Q: The target is a bacterial histidine triad nucleotide-binding protein: MNYDPNLKYDPDIFSKILSGEIKTKIIFENDDLFVFDWINPAAPIHILIVPKKDIPTINDLVETDDVLVGKMIIKASEIAKNLGIEEDGYRLIFNVNSGGGQHVFQIHLHLIAGRKLNWPPG

The starting design is a 79-residue minibinder: MRRRRSVEELAEEALRALRERFGPRYAEVEEVLRDILESEDAEYILNYIIRQADDPDQTLDEILYRAEVMAAYYAAARQ

Computed backbone of the complex, before any changes:
């Protein structure tokens, strides 16, 4: 399957972003993580932090994934500092399964900012 | 009552900060500023630029890229 007109729901979309097949700004990459601007943003700043390890949902984490998830959260805070938005505020989100709004079944941490974020969520 | 700088005053400050730090790349800066000034939340983006121009690790290209992404979001949200 070489083309999908609904590319944003493509299960391989993160791999295609990492390879450069789908263009977006790659903000950070190392052996564990890659970080990029989301192609369909929900806020003026919408960045995804994605581990390279294949983990479909938060429910699939095992105990030895604790350091990896910690790295994702710490990277998010480092990105917020680099953007100068620590004091303005931001929200970190994991969506889990359909009830949480997950559409790509690889865990990814949303960093959203640049507008007022309402409470309650959703 | 808190004193609030106008969008025009913030734009002048942002432009000065970029020029002092990065020199004369006015054509690129002017295009991005035009998009920002048409945005409904221009104040947020302009304050972002002022802060980032003061960060020695930031490049002009990164600052302008992020500012334009924010402005584009606001333009799309109006539709």
């Amino acid at each position: 399957m070489n083309y999908d007109p609904n590319l944003k729901y493509d299960p391989d979309i993160f791999s295609k972003i990492l390879s450069g097949e789908i263009k977006t700004k790659i903000i950070f990459e190392n052996d564990d993580l890659f970080v990029f601007d989301w192609i369909n943003p929900a806020a003026p700043i919408h960045i995804l932090i994605v581990p390279k390890k294949d983990i479909p949902t938060i429910n699939d984490l095992v105990e030895t994934d604790d350091v990896l998830v910690g790295k994702m959260i710490i990277k998010a805070s480092e990105i917020a500092k680099n953007l100068g938005i620590e004091e303005d505020g931001y929200r970190l989100i994991f969506n889990v399964n359909s009830g949480g709004g997950q559409h790509v079944f690889q865990i990814h941490l949303h960093l959203i900012a640049g507008r007022k974020l309402n409470w309650p969520p959703g | 009552m808190r004193r609030r700088r106008s969008v025009e005053e913030l734009a002048e400050e942002a432009l000065r900060a970029l020029r002092e730090r990065f020199g004369p790349r006015y054509a690129e800066v002017e295009e991005v500023l035009r998009d920002i000034l048409e945005s409904e939340d221009a104040e947020y983006i302009l304050n972002y630029i002022i802060r980032q121009a003061d960060d020695p690790d930031q490049t002009l290209d990164e600052i302008l890229y992020r500012a334009e992404v924010m402005a584009a979001y606001y333009a799309a949200a109006r539709q």

How does it sit on the target?

A: The complexes are modelled and the outcomes predicted from them, with nothing measured. On binder helix 3, Tyr44 and Arg51 meet target Asp88, while Tyr48 and Gln52 lie against target Leu83. On helix 4, Tyr65 and Arg66 engage target Asp37, and Met70, Tyr73 and Tyr74 gather around target Pro44. This design is our first template, the running best on which substitutions are made.

Q: Does Tyr65Leu+Arg66His make this binder stickier?

A: No, it is predicted to be less sticky. In the template, Tyr65 hydrogen-bonds to target Asp37 and Arg66 forms a salt bridge with it. The variant cannot be placed reliably. Leucine has no hydroxyl and histidine is mostly uncharged, so either could be responsible.

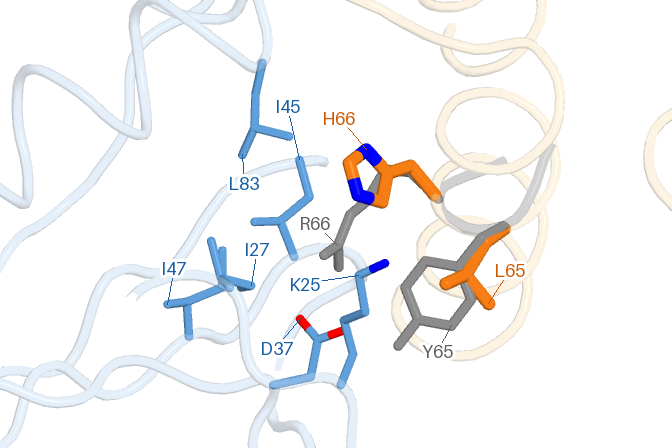
Tyr65Leu+Arg66His is overlaid on the template's pose, with old side chains gray, new ones orange and target residues, including Lys25 and Asp37, blue. In every panel, a dashed line is a polar contact in that particular model; the text counts only contacts that most of the models share.

Q: Could Asp55Glu cost the binder some grip?

A: Yes, the predicted grip loosens. Asp55, in a binder loop, only grazes target Asn82. Glutamate extends the same charge farther, but the variant's position is uncertain, and the contacts don't explain the loss.

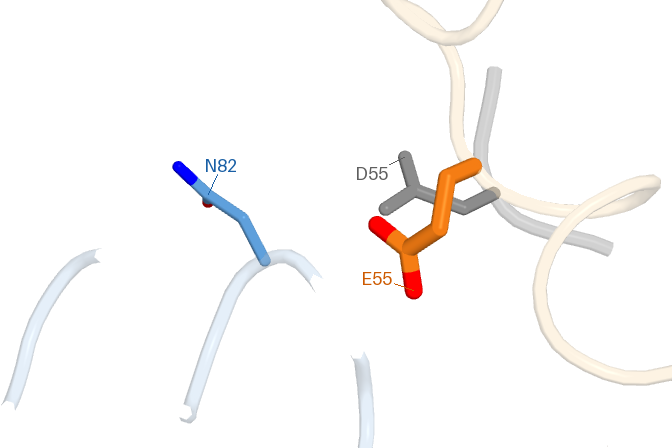
Asp55Glu is shown beside target Asn82.

Q: Could Glu12Ala give a tighter hold?

A: No, the modelled hold stays similar. Neither side chain at this helix 1 position makes lasting contact with the target. The template keeps Glu12.

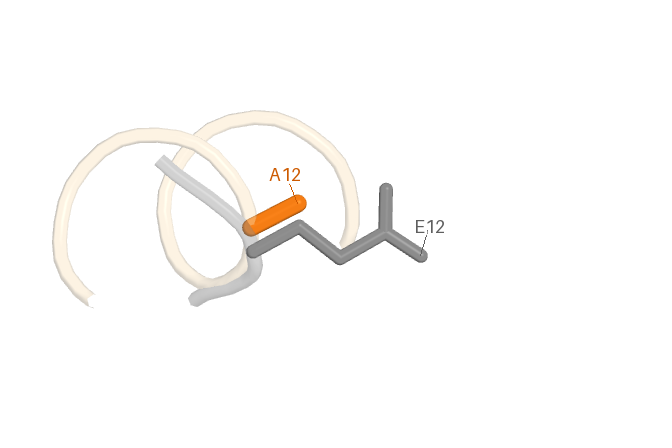
Glu12Ala is shown with no target residue close enough to draw.

Q: Does Arg51Glu make it stickier?

A: No, less sticky, by prediction. Arg51 forms a salt bridge with target Asp88 and hydrogen-bonds to the backbone of target Gly84. The variant has no dependable pose, plausibly because glutamate cannot donate that bond and would repel the aspartate.

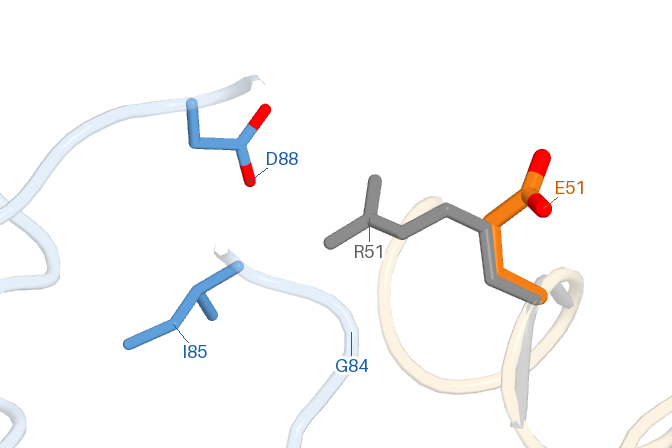
Arg51Glu is overlaid on the template's pose near target Gly84 and Asp88.

Q: Could Arg66Met cost it some grip?

A: Yes, the computed grip loosens, and the binder's placement becomes unclear. Methionine might still lean on target Leu83 as arginine does, but it cannot pair with target Asp37, suggesting that the charge matters.

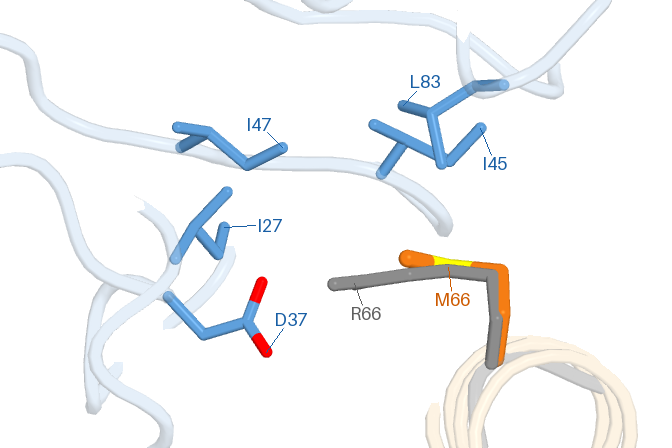
Arg66Met is overlaid on the template's pose near target Asp37 and Leu83.

Q: Could Tyr44Met+Asp54Arg tighten the hold?

A: No, a looser hold is predicted. Tyr44 hydrogen-bonds to target Asp88 and rests on target Gly114, while Asp54, also on helix 3, has no steady partner on the target. The new contacts are uncertain, and this round cannot separate the two substitutions.

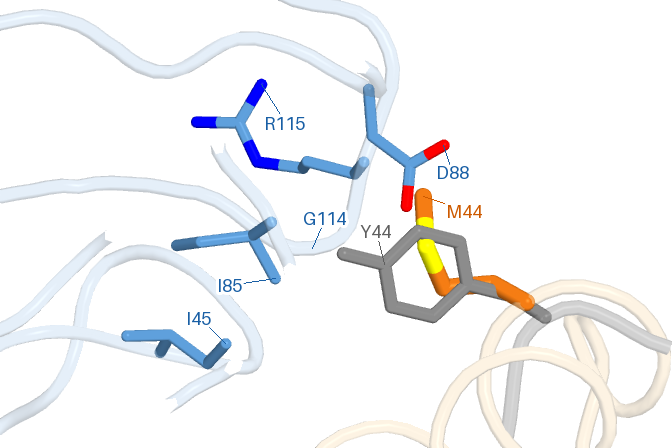
Tyr44Met is shown near target Asp88, Gly114 and Arg115.

Q: Does Gln52Arg make it stickier?

A: No, it is expected to be less sticky. Gln52 touches target Leu83 and hydrogen-bonds to the backbone of target Asn82. No convincing arrangement emerges with arginine, whose charge may sit poorly beside the leucine.

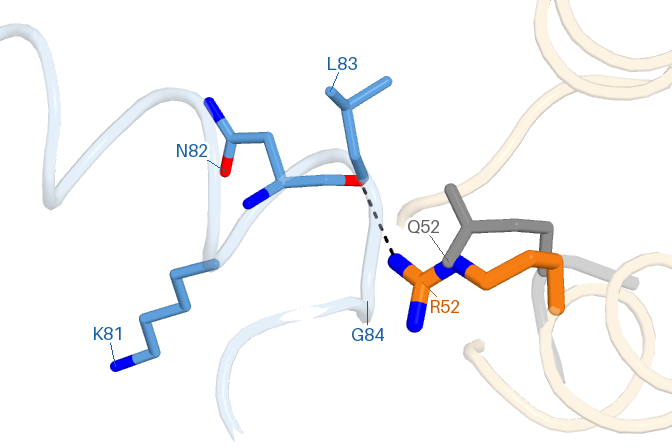
Gln52Arg is shown near target Lys81, Asn82 and Leu83.

Q: Could Tyr48Ile+Leu64Arg cost it some grip?

A: No, the predicted grip tightens, and both enter the template. Where Tyr48 lies on target Leu83, Ile48 meets target Ile85, a compact hydrophobic pairing. Binder Asp41 and Tyr44 gain contact with target Arg115, and binder Ile45 with target Pro44, though the hydrogen bonds from Tyr44 to target Asp88 and Gln52 to target Asn82 disappear. Position 64, on helix 4, has no steady target contact either way. A smaller residue at 48 may let helix 3 settle differently, but neither substitution is tested alone.

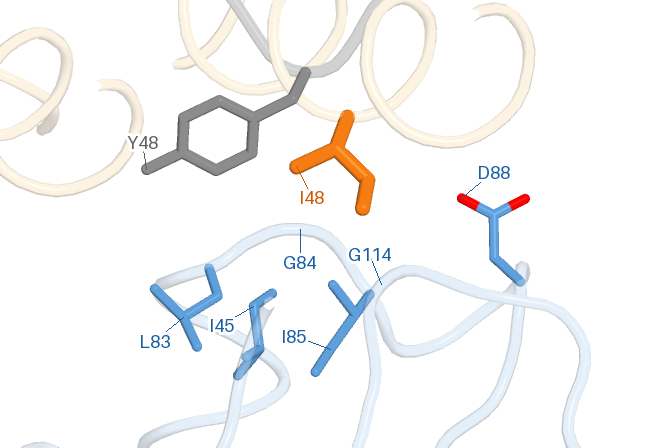
Tyr48Ile is shown near target Leu83 and Ile85.

Q: Could Gln52Met give a tighter hold?

A: Yes, a tighter hold is predicted, and Met52 is kept. In the current template, Gln52 touches target Leu83 and hydrogen-bonds to its backbone. Methionine retains only the packing, so a flexible, nonpolar side chain seems worth more here than that bond.

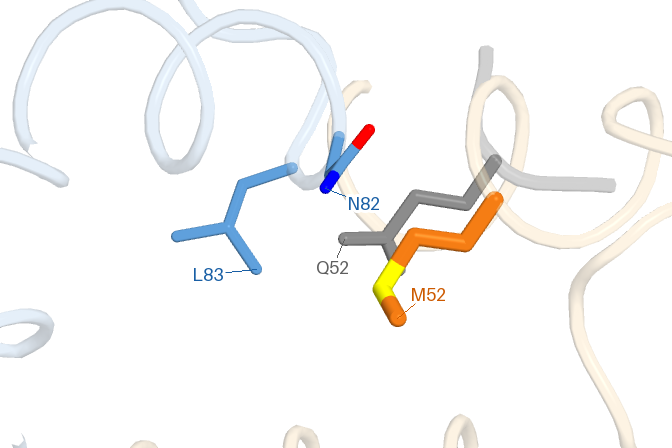
Gln52Met is shown beside target Asn82 and Leu83.

Q: Does Asp55Asn make it stickier?

A: Yes, stickier in the model, so it joins the template. Where aspartate merely brushes target Asn82, Asn55 hydrogen-bonds to both its backbone and its side chain. An amide can donate to a carbonyl oxygen, which probably explains its advantage over both aspartate and glutamate.

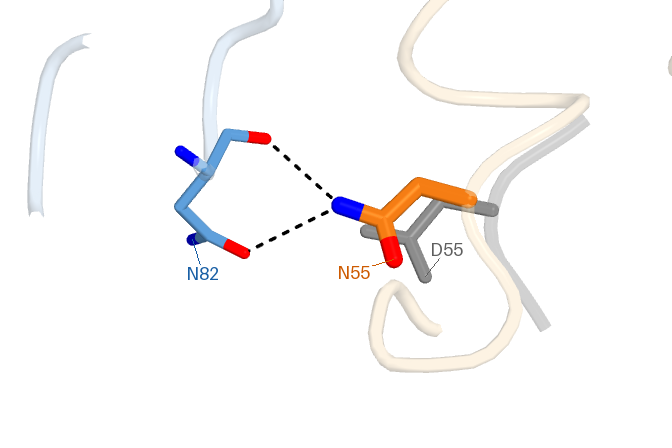
Asp55Asn is shown beside target Asn82.

Q: Could Tyr73Trp cost it some grip?

A: Yes, the modelled grip loosens. Tyr73 lies along the target loop from Pro41 to Pro44, hydrogen-bonding to the backbone at Ala42. Tryptophan covers the same loop and reaches target Arg115, but lacks that bond. The missing hydroxyl or the bulkier ring may outweigh the added contact.

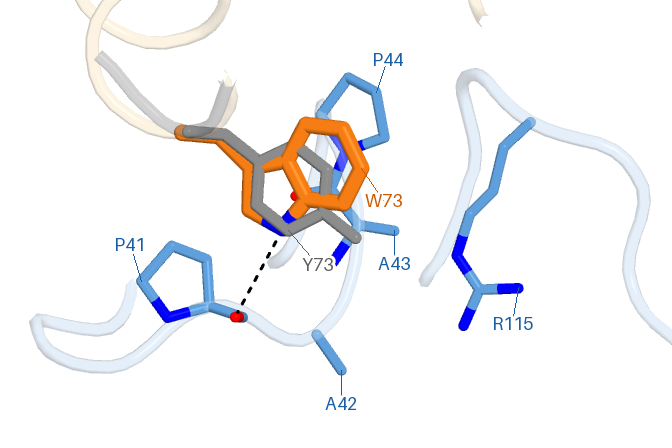
Tyr73Trp is shown against target Pro41 to Pro44 and Arg115.

Q: Could Asp41Met+Met52Phe tighten the hold?

A: No, the predicted hold is far looser. In the template, loop residue Asp41 touches target Arg115, and Met52 touches target Leu83. The variant finds no trustworthy position. Losing a negative charge near arginine could hurt, as could a rigid ring at 52, but their effects can't be told apart.

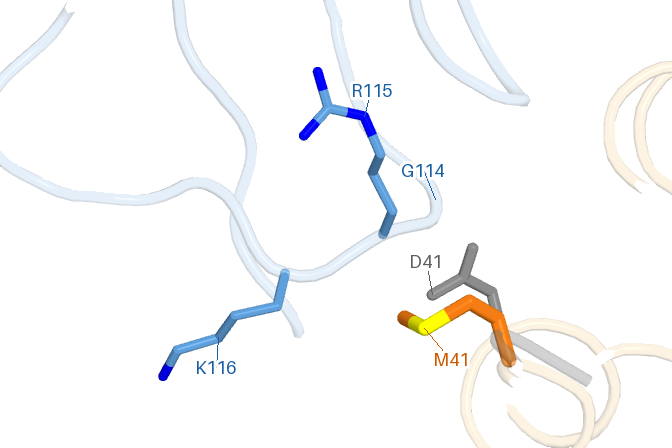
Asp41Met is shown near target Gly114, Arg115 and Lys116.

Q: Does Tyr65Met+Arg66Tyr make it stickier?

A: No, it is computed to be far less sticky, with no reliable pose. As in the first round, the binder residues that give target Asp37 a hydrogen bond and a salt bridge are replaced together, which probably leaves that aspartate poorly partnered.

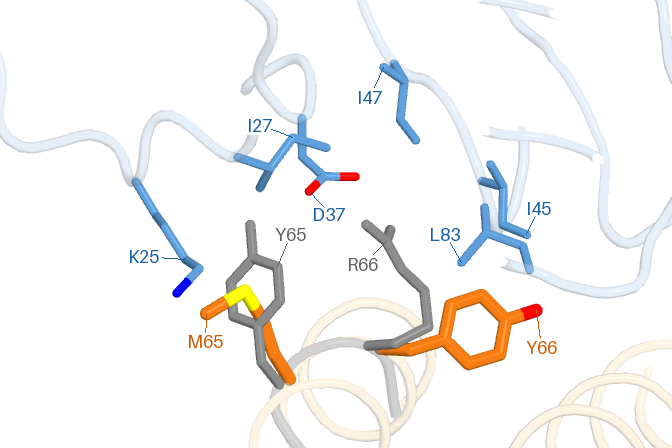
Tyr65Met+Arg66Tyr is overlaid on the template's pose near target Lys25, Ile27, Asp37 and Leu83.

Q: Could Tyr73Leu cost it some grip?

A: Yes, the predicted grip loosens greatly, and where the binder sits becomes doubtful. Leucine lacks both the hydroxyl and the flat ring that tyrosine lays along target Pro41 to Pro44. Since tryptophan costs less, the aromatic face appears important.

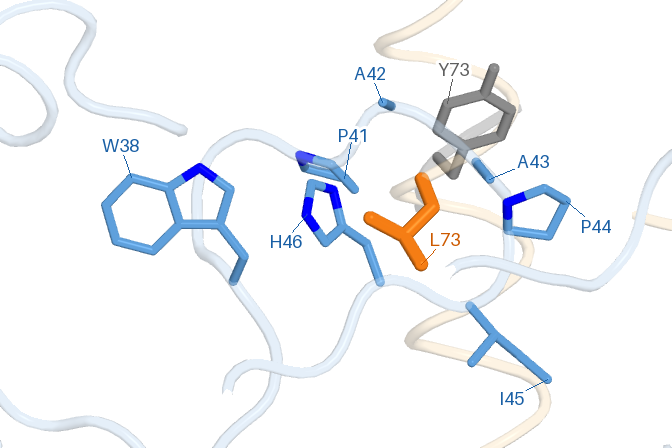
Tyr73Leu is overlaid on the template's pose near target Trp38 and Pro41 to His46.

Q: Could Tyr65Ile give a tighter hold?

A: No, a far looser hold is expected. Tyr65 touches target Lys25, Ile27 and Asp37 and hydrogen-bonds to the aspartate, whereas isoleucine reaches only the lysine. With binder Arg66 unchanged, this suggests that tyrosine's reach and hydroxyl matter in their own right.

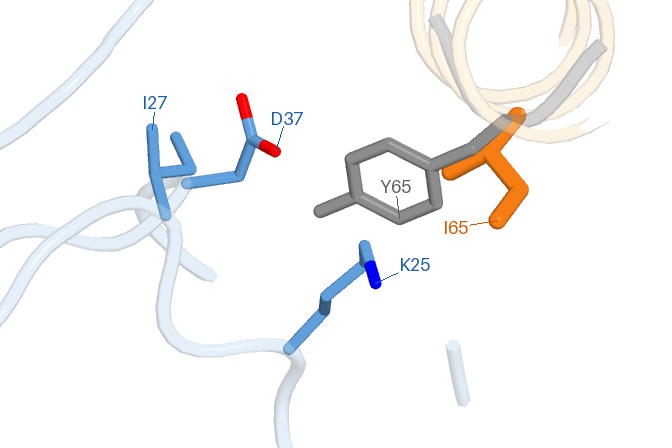
Tyr65Ile is shown near target Lys25, Ile27 and Asp37.

Q: Does Tyr44Arg make it stickier?

A: Yes, it is predicted to be stickier and becomes the template. Tyr44 touches target Asp88, Gly114, Arg115 and Lys116, of which arginine keeps only Gly114 and Arg115. Binder Tyr65 also stops packing against target Asp37, though their hydrogen bond remains. Attraction to target Asp88 is conceivable, but Arg44 shows no salt bridge, so the contacts leave the gain unexplained.

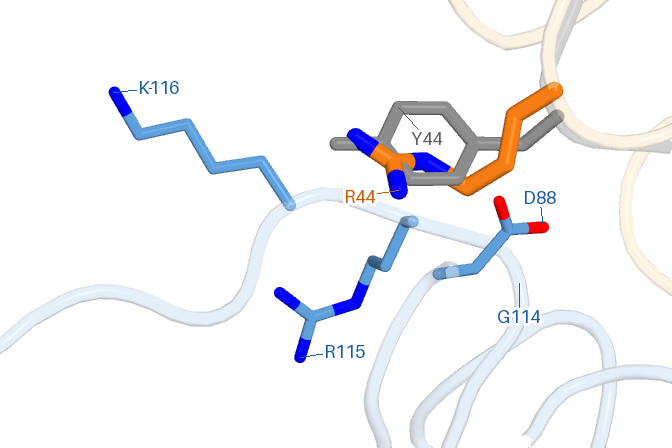
Tyr44Arg is shown near target Asp88, Gly114, Arg115 and Lys116.

Q: Which design comes out best overall?

A: The one carrying Tyr44Arg+Tyr48Ile+Gln52Met+Asp55Asn+Leu64Arg, which has a confidently modelled interface and is predicted to bind far better than the start: MRRRRSVEELAEEALRALRERFGPRYAEVEEVLRDILESEDAERILNIIIRMADNPDQTLDEIRYRAEVMAAYYAAARQ

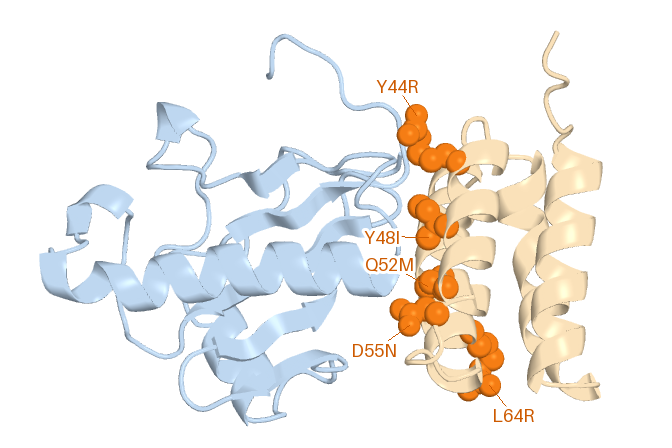
The final complex is shown with the target pale blue, the binder pale orange and the substituted side chains as orange spheres.

Q: What does this target want from a binder?

A: The predictions favor partners for two target aspartates: binder Arg51 for Asp88, and binder Tyr65 and Arg66 for Asp37. Around target Pro44, they favor tyrosine at binder position 73, with binder Ile45, Met70 and Tyr74 alongside. The target stretch from Asn82 to Ile85 suits amides at binder positions 55 and 58, methionine at 52 and possibly isoleucine at 48. At 44, arginine is preferred to tyrosine.

They disfavor acids at 51 or 55, arginine at 52, losing the charge at 66, isoleucine at 65, and either leucine or tryptophan at 73. Touching more of the target does not by itself improve the predicted hold.